The target is [ribosomal protein bS18]-alanine N-acetyltransferase from Acholeplasmataceae.

Target sequence: MIRKASLDDLQTIVDLENKVFGHTLGYAFLKQELLENEFSRMYVYTKNNQIIAYLSYRQIDTNADILNFLVDTPFQNQGIGKSLFEHVLLDMKEDGVNSLVLEVRTSNERAIYFYKKYGATIVTTIKNYYETEDAYMMYMEVK

Starting minibinder: MRRLKAVYKAKPLPDGRDEITVAVLRFDDDGDSPVAVAESSFVGPLMDRRTVNEIFERAREMLEEVEEALQ

In silico complex, binder last:
Amino acid sequence: MIRKASLDDLQTIVDLENKVFGHTLGYAFLKQELLENEFSRMYVYTKNNQIIAYLSYRQIDTNADILNFLVDTPFQNQGIGKSLFEHVLLDMKEDGVNSLVLEVRTSNERAIYFYKKYGATIVTTIKNYYETEDAYMMYMEVK
Amino acid sequence: MRRLKAVYKAKPLPDGRDEITVAVLRFDDDGDSPVAVAESSFVGPLMDRRTVNEIFERAREMLEEVEEALQ
């Protein structure tokens, strides 16, 4: 089941960020995003009432910018990320979004391949975006 | 004909503000892969309307500057 995140989800999201990324945006930040940032959109994918994937983005006008997107390690490569991403793309389109921007580590070949399947392309490289690694900035149209 | 488009991204900072980048993308005639041809960054709280206004103002100015350079 894919739904909007709620306050009760935030600690689980923090735990998943630490598990999957090795770091987190933090509970206080996510709470502020959820409750106070009108541009923020946060979605969770649940299975048996357990959050197993999460996607957050910010929308300003017709532009969306993905902040975080993860699938819990045991559930990767099972189409869960695809399902969540496509759900979010449909909601973006309905809200008038036509442009999606995101950043990926230059070493993250799986994520780059995933986004390229939706027509995303690398538009520039951002040096040292991840402290010890560059990022590709990728762009795709939301159709 | 070459087409230009402004896009925006925001990176959260530890102090609760965002580092915001406005970029102008150029699409070539074949439309395959746009590239960033101009970027401008500033810091501000994304929840503040003044920050959003700054994004739009920079986007407009950068689009005009790139268009003039392509003459």

Every structure and binding outcome here is a computed prediction, with nothing measured.

Binder F27 rests against target Y139. What does adding a hydroxyl with F27→Y do?

Result: Predicted affinity holds steady, and the baseline stays. The tyrosine hydrogen-bonds to target Y139 and E141, perhaps gaining little because water could satisfy these groups too.

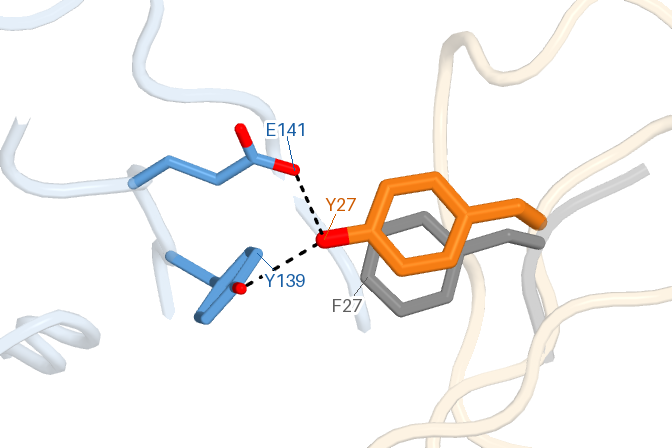
F27→Y beside target Y139 and E141, with the old side chain gray, the new one orange and target residues blue. The close-ups each come from a single predicted structure, whose polar contacts are dashed; the discussion ignores those that don't recur across predictions.

Binder K11 hydrogen-bonds to target Y129's backbone, D18 forms a salt bridge with target R58, and L46 touches target R58 and I60. How do K11→R, D18→Y and L46→P fare together?

Result: The prediction is level, and none is kept. R11 preserves the backbone bond, Y18 reaches target F29 and E33, and P46 meets target Q32. The new contacts may offset those lost.

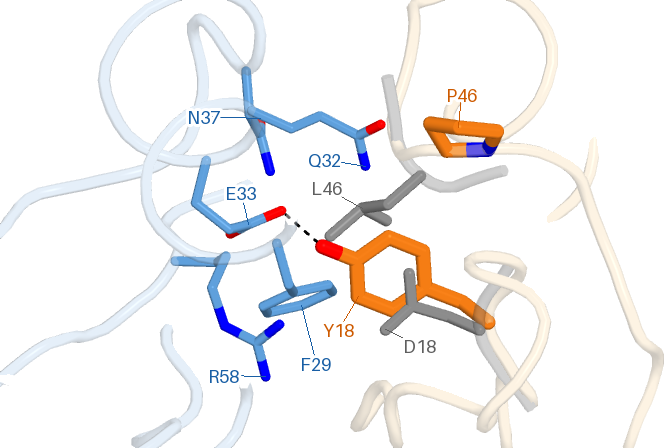
L46→P and D18→Y near target F29, Q32, E33, N37 and R58, with the old binder overlaid on the new pose.

Binder M47, in a loop, lies against target Q32, E36 and N37. What about M47→R?

Result: The substitution is predicted to strengthen binding and joins the baseline. Arginine touches the same residues, so contacts alone don't explain the gain, though its charge may suit the acidic E36.

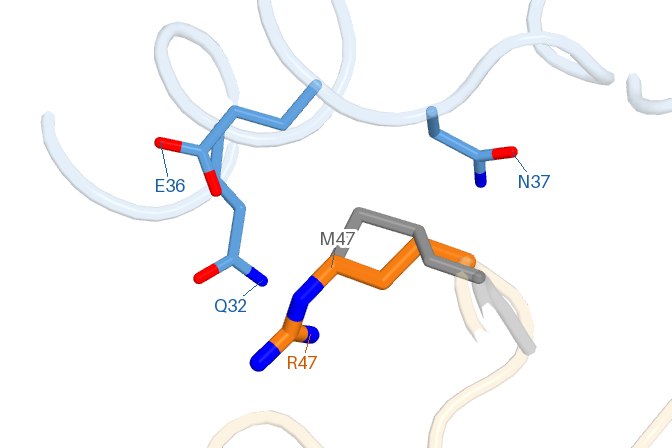
M47→R beside target Q32, E36 and N37.

What happens with D18→P, at the binder's second-strand partner for target R58?

Result: Predicted affinity falls sharply. Proline makes no lasting target contact. Since the variant containing Y18 tolerates losing the salt bridge, proline probably adds a cost by distorting the strand.

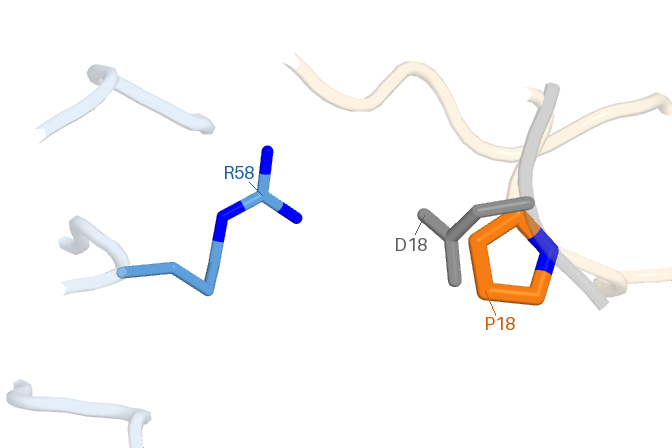
D18→P beside target R58.

Binder Y8 contacts target I60 and N63, while A23 and S33 graze target M137 and T121, respectively. What follows from Y8→M, A23→E and S33→T?

Result: The variant comes out far behind in the prediction. It has no reliable docked position, so new contacts are unknown. Losing the ring or placing a charge near target M137 could contribute.

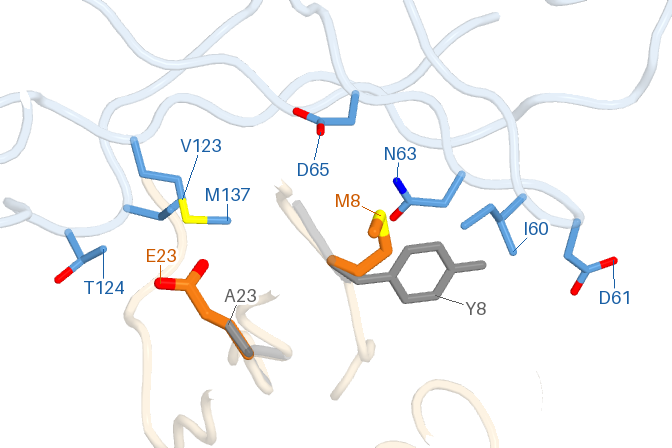
Y8→M and A23→E overlaid on the earlier pose, with target I60, D61, N63, D65, V123, T124 and M137.

Binder V7 and L25 cover target V101, V123 and Y139, and binder R49 pairs with target E38. How do V7→Q, L25→V and R49→K do?

Result: The predicted effect is strongly negative. The binder's placement is again uncertain, but a polar glutamine and a shorter valine plausibly fit this hydrophobic patch poorly.

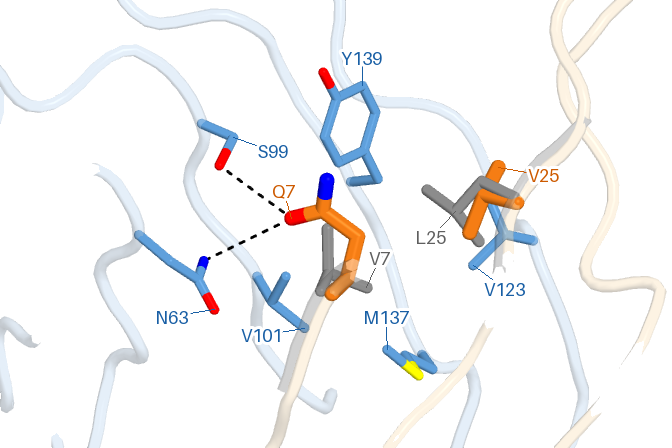
V7→Q and L25→V with target N63, S99, V101, V123, M137 and Y139.

Binder F27 leans on target Y139, while A23 and S33 make only glancing contact. What do A23→T, F27→A and S33→Q bring?

Result: The modelled interface deteriorates. Q33 settles against target T121, but A27 no longer holds Y139. The missing ring is a likely, though unisolated, cause.

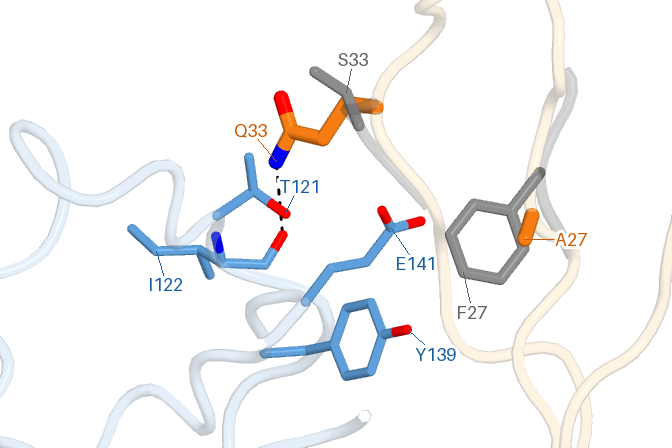
S33→Q and F27→A with target T121, I122, Y139 and E141.

On the binder's first strand, Y8 meets target I60 and N63, and K9 meets target E103, I126 and M137. What about Y8→Q with K9→F?

Result: Predicted affinity rises, and both substitutions enter the baseline. Q8 still contacts I60 and N63, while F9 keeps lysine's partners and adds target D65, V101 and Y129. A ring probably fills this partly hydrophobic site better, though the two effects can't be separated.

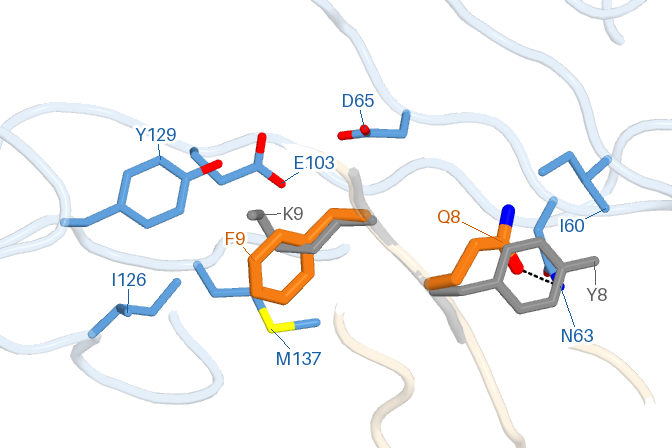
K9→F and Y8→Q with target I60, N63, D65, E103, I126, Y129 and M137.

E68, on the binder's helix, has no persistent target contact. Does reversing its charge with E68→K matter?

Result: Predicted binding is essentially unchanged, so E68 stays. Lysine finds no partner either.

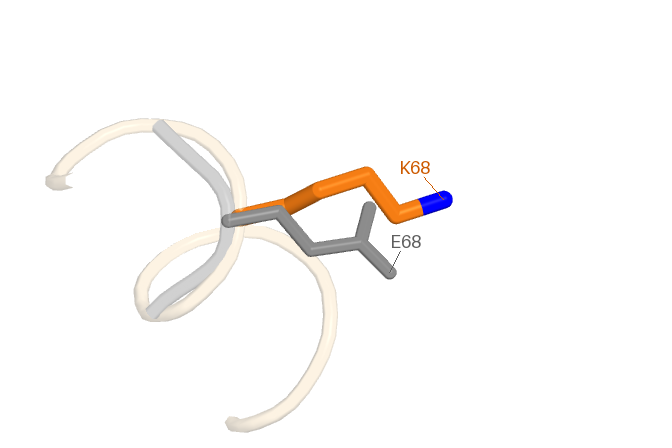
E68→K, with no target residue near enough to draw.

Binder R2 has no regular partner, Q8 touches target I60 and N63, and P34 sits against target V123 and Y139. How do R2→P, Q8→W and P34→A fare?

Result: The variant comes out ahead in the prediction and becomes the baseline. W8 spreads across target R58, I60, N63 and D65, and binder K5 gains a hydrogen bond to target Y139. With P2 unengaged and A34 only brushing the target, the broad indole is a plausible but unproven source of the gain.

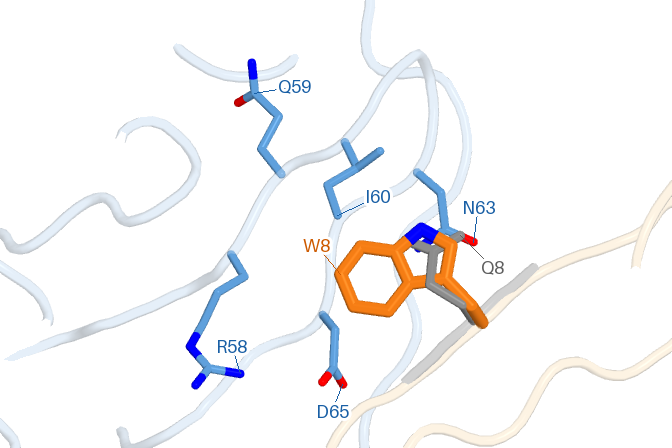
Q8→W with target R58, Q59, I60, N63 and D65.

Binder S33 skims target T121, and F56, on the helix, covers target I60 and D61. What do S33→N and F56→M change?

Result: The predicted effect is neutral, and neither is kept. N33 remains peripheral and M56 retains only D61, suggesting that this position's contact with I60 is dispensable.

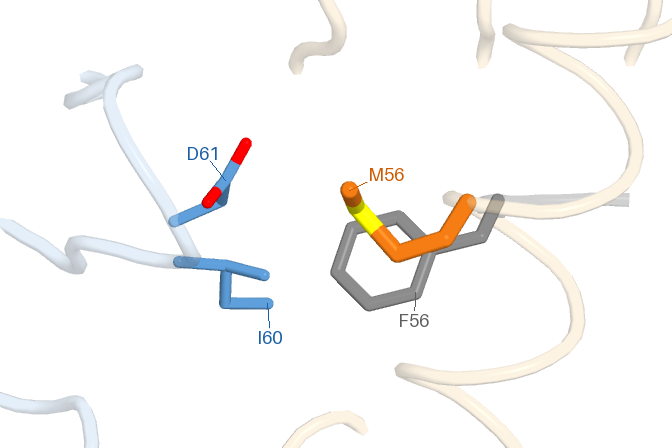
F56→M beside target I60 and D61.

Binder F9 fills the site around target I126 and M137, and binder L25 touches target V123 and Y139. What if they trade side chains, with F9→L and L25→F?

Result: The swap is predicted to weaken binding. F25 adds target M137, but L9 loses target D65, I126 and Y129. The ring seems more useful at position 9.

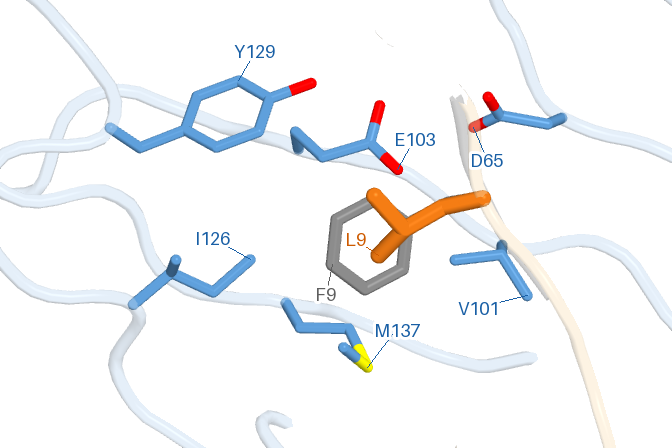
F9→L with target D65, V101, E103, I126, Y129 and M137.

Binder P45 has no steady partner, R47 lies along target Q32, E36 and N37, and V52 meets target F39 and I60. What comes of P45→D, R47→E and V52→A?

Result: Predicted affinity falls. A52 keeps its partners, and E47 hydrogen-bonds to Q32 but brings negative charge close to target E36. Repulsion there would fit the earlier gain from arginine, although the other substitutions may contribute.

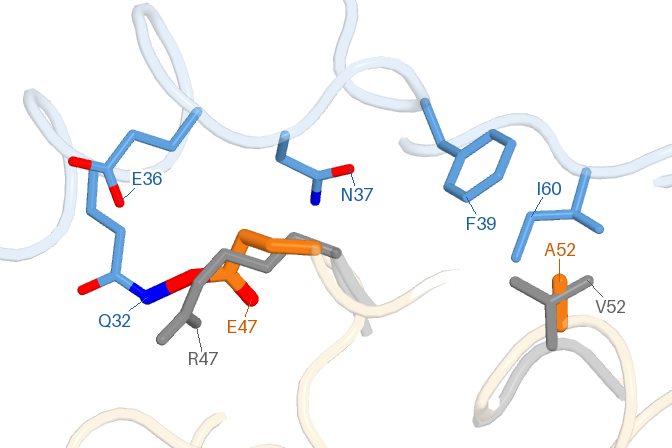
R47→E and V52→A with target Q32, E36, N37, F39 and I60.

Binder D18 pairs with target R58, V35 grazes target V123, and A36 bonds backbone to backbone with that valine while touching target T124. How about D18→S, V35→A and A36→N?

Result: This variant comes out behind in the prediction. Positions 35 and 36 keep their contacts, so the lost salt bridge is a likely cause. Unlike Y18, S18 finds no replacement partner.

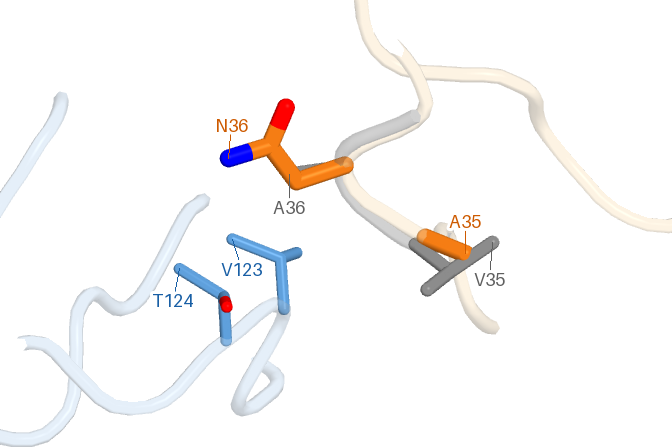
A36→N and V35→A beside target V123 and T124.

Binder S40 lacks a steady contact, L46 rests on target R58 and I60, and V52 on target F39 and I60. What do S40→E, L46→E and V52→A do?

Result: The modelled interface deteriorates badly. E46 disengages, A52 loses I60, and binder W8 slips off target R58 and D65. Stripping hydrophobic cover from I60 may explain much of this.

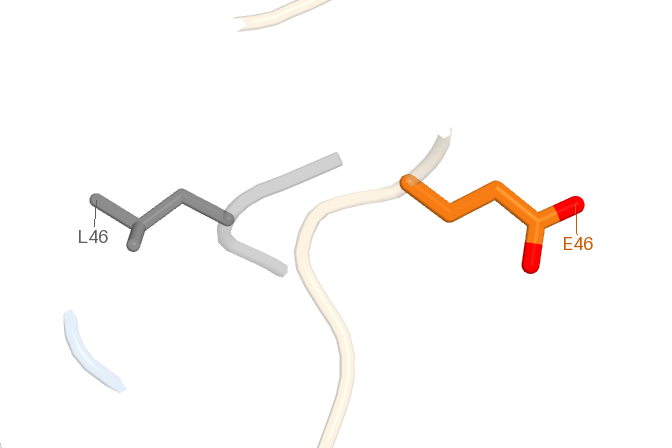
L46→E, with the old binder overlaid on the new pose and no target residue near enough to draw.

Binder R3 forms a salt bridge with target E141, while binder L25 and A36 contact target V123, T124 and Y139 between them. What about R3→N, L25→F and A36→Q?

Result: The predicted effect is negative. Q36 preserves the backbone bond, but the salt bridge disappears. F25 reaches target V101 as binder F9 loses V101 and E103, hinting that the rings compete for room.

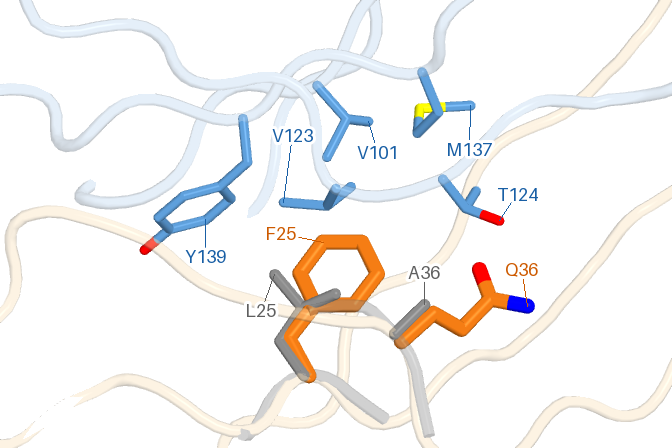
L25→F and A36→Q with target V101, V123, T124, M137 and Y139.

Binder F9 spans target D65, V101, E103, I126, Y129 and M137, and neighboring A10 bonds to D65 through its backbone. How do F9→Y and A10→E fare?

Result: Predicted affinity falls steeply. Y9 keeps only I126 and M137, and E10's backbone bond shifts to target Y129. Repulsion between E10 and nearby D65, or a poorly accommodated hydroxyl, may displace the strand.

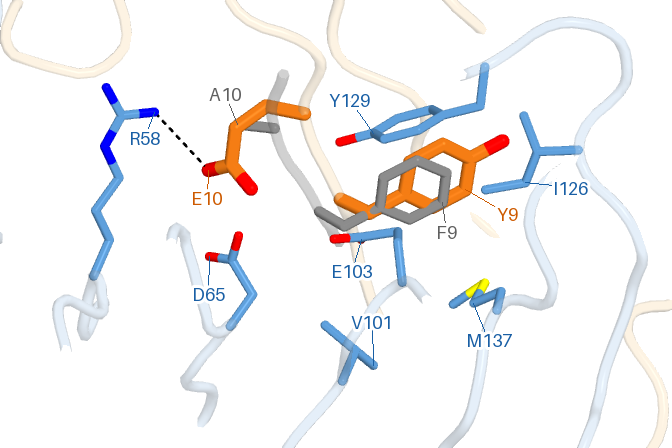
F9→Y and A10→E with target R58, D65, V101, E103, I126, Y129 and M137.

R49, on the binder's helix, forms a salt bridge with target E38 and touches target F39. What does R49→Y do?

Result: The two designs are about even in the prediction, and R49 stays. Tyrosine hydrogen-bonds to E38 and lies against both residues, apparently making up for the charge.

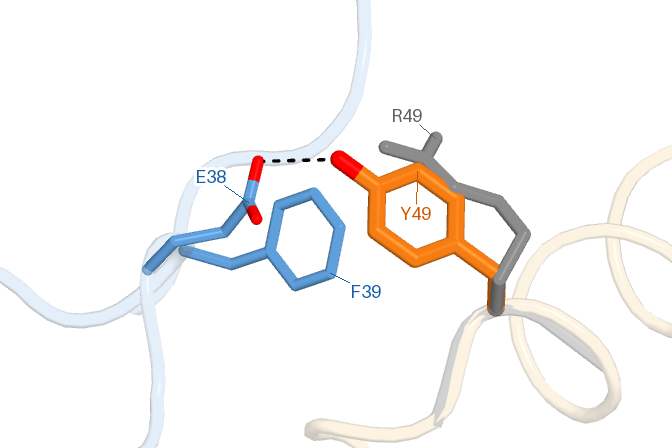
R49→Y beside target E38 and F39.

Binder V7 nestles against target V101 and Y139, and A10's backbone bonds to target D65. What happens with V7→F and A10→H?

Result: The pair is predicted to weaken binding greatly. F7 trades Y139 for target M137, and H10 adds contacts with target I60 and D65, while binder W8 loses target R58 and D65. The extra bulk probably crowds the strand.

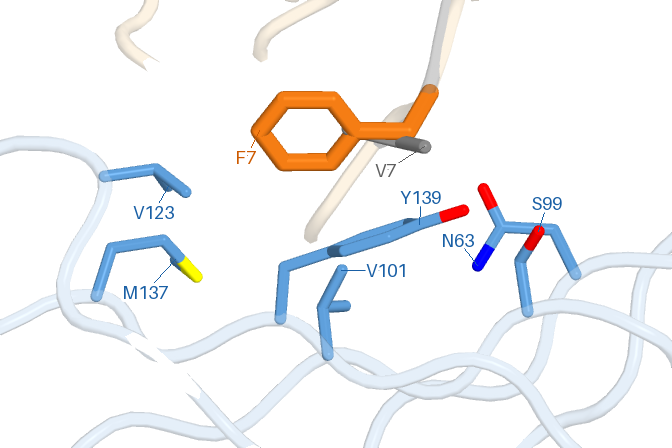
V7→F with target N63, S99, V101, V123, M137 and Y139.

The best design carries R2→P, Y8→W, K9→F, P34→A and M47→R. It comes out far ahead of the start in the prediction, with a confidently modelled interface.

Final sequence: MPRLKAVWFAKPLPDGRDEITVAVLRFDDDGDSAVAVAESSFVGPLRDRRTVNEIFERAREMLEEVEEALQ

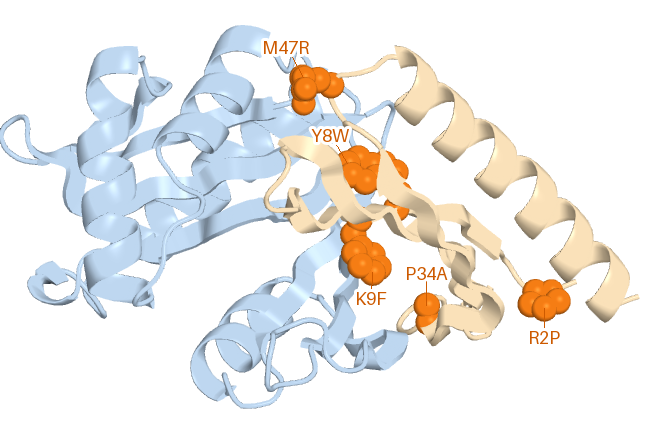
The final complex, with the target pale blue, the binder pale orange and side chains that differ from the start as orange spheres.

The predictions favor a binder whose first strand carries a broad aromatic at position 8, over target I60 and N63, and phenylalanine at 9, beside target V101, I126 and M137. Compact V7 and A10 flank them. Binder L25 and an aromatic at 27 cover target Y139, while hydrophobic L46 and V52 cover target I60. Around these, the favored charges are arginine at 47 near target E36, aspartate at 18 facing target R58, and probably arginine at 3 facing target E141. Binder positions 49, 56 and 68 tolerate the alternatives tried.

The predictions disfavor proline at 18. Less certainly, because the substitutions come in groups, they also argue against acids at 10, 46 and 47, extra bulk at 7, 10 and 25, a polar residue at 7, and losing the rings at 9 and 27.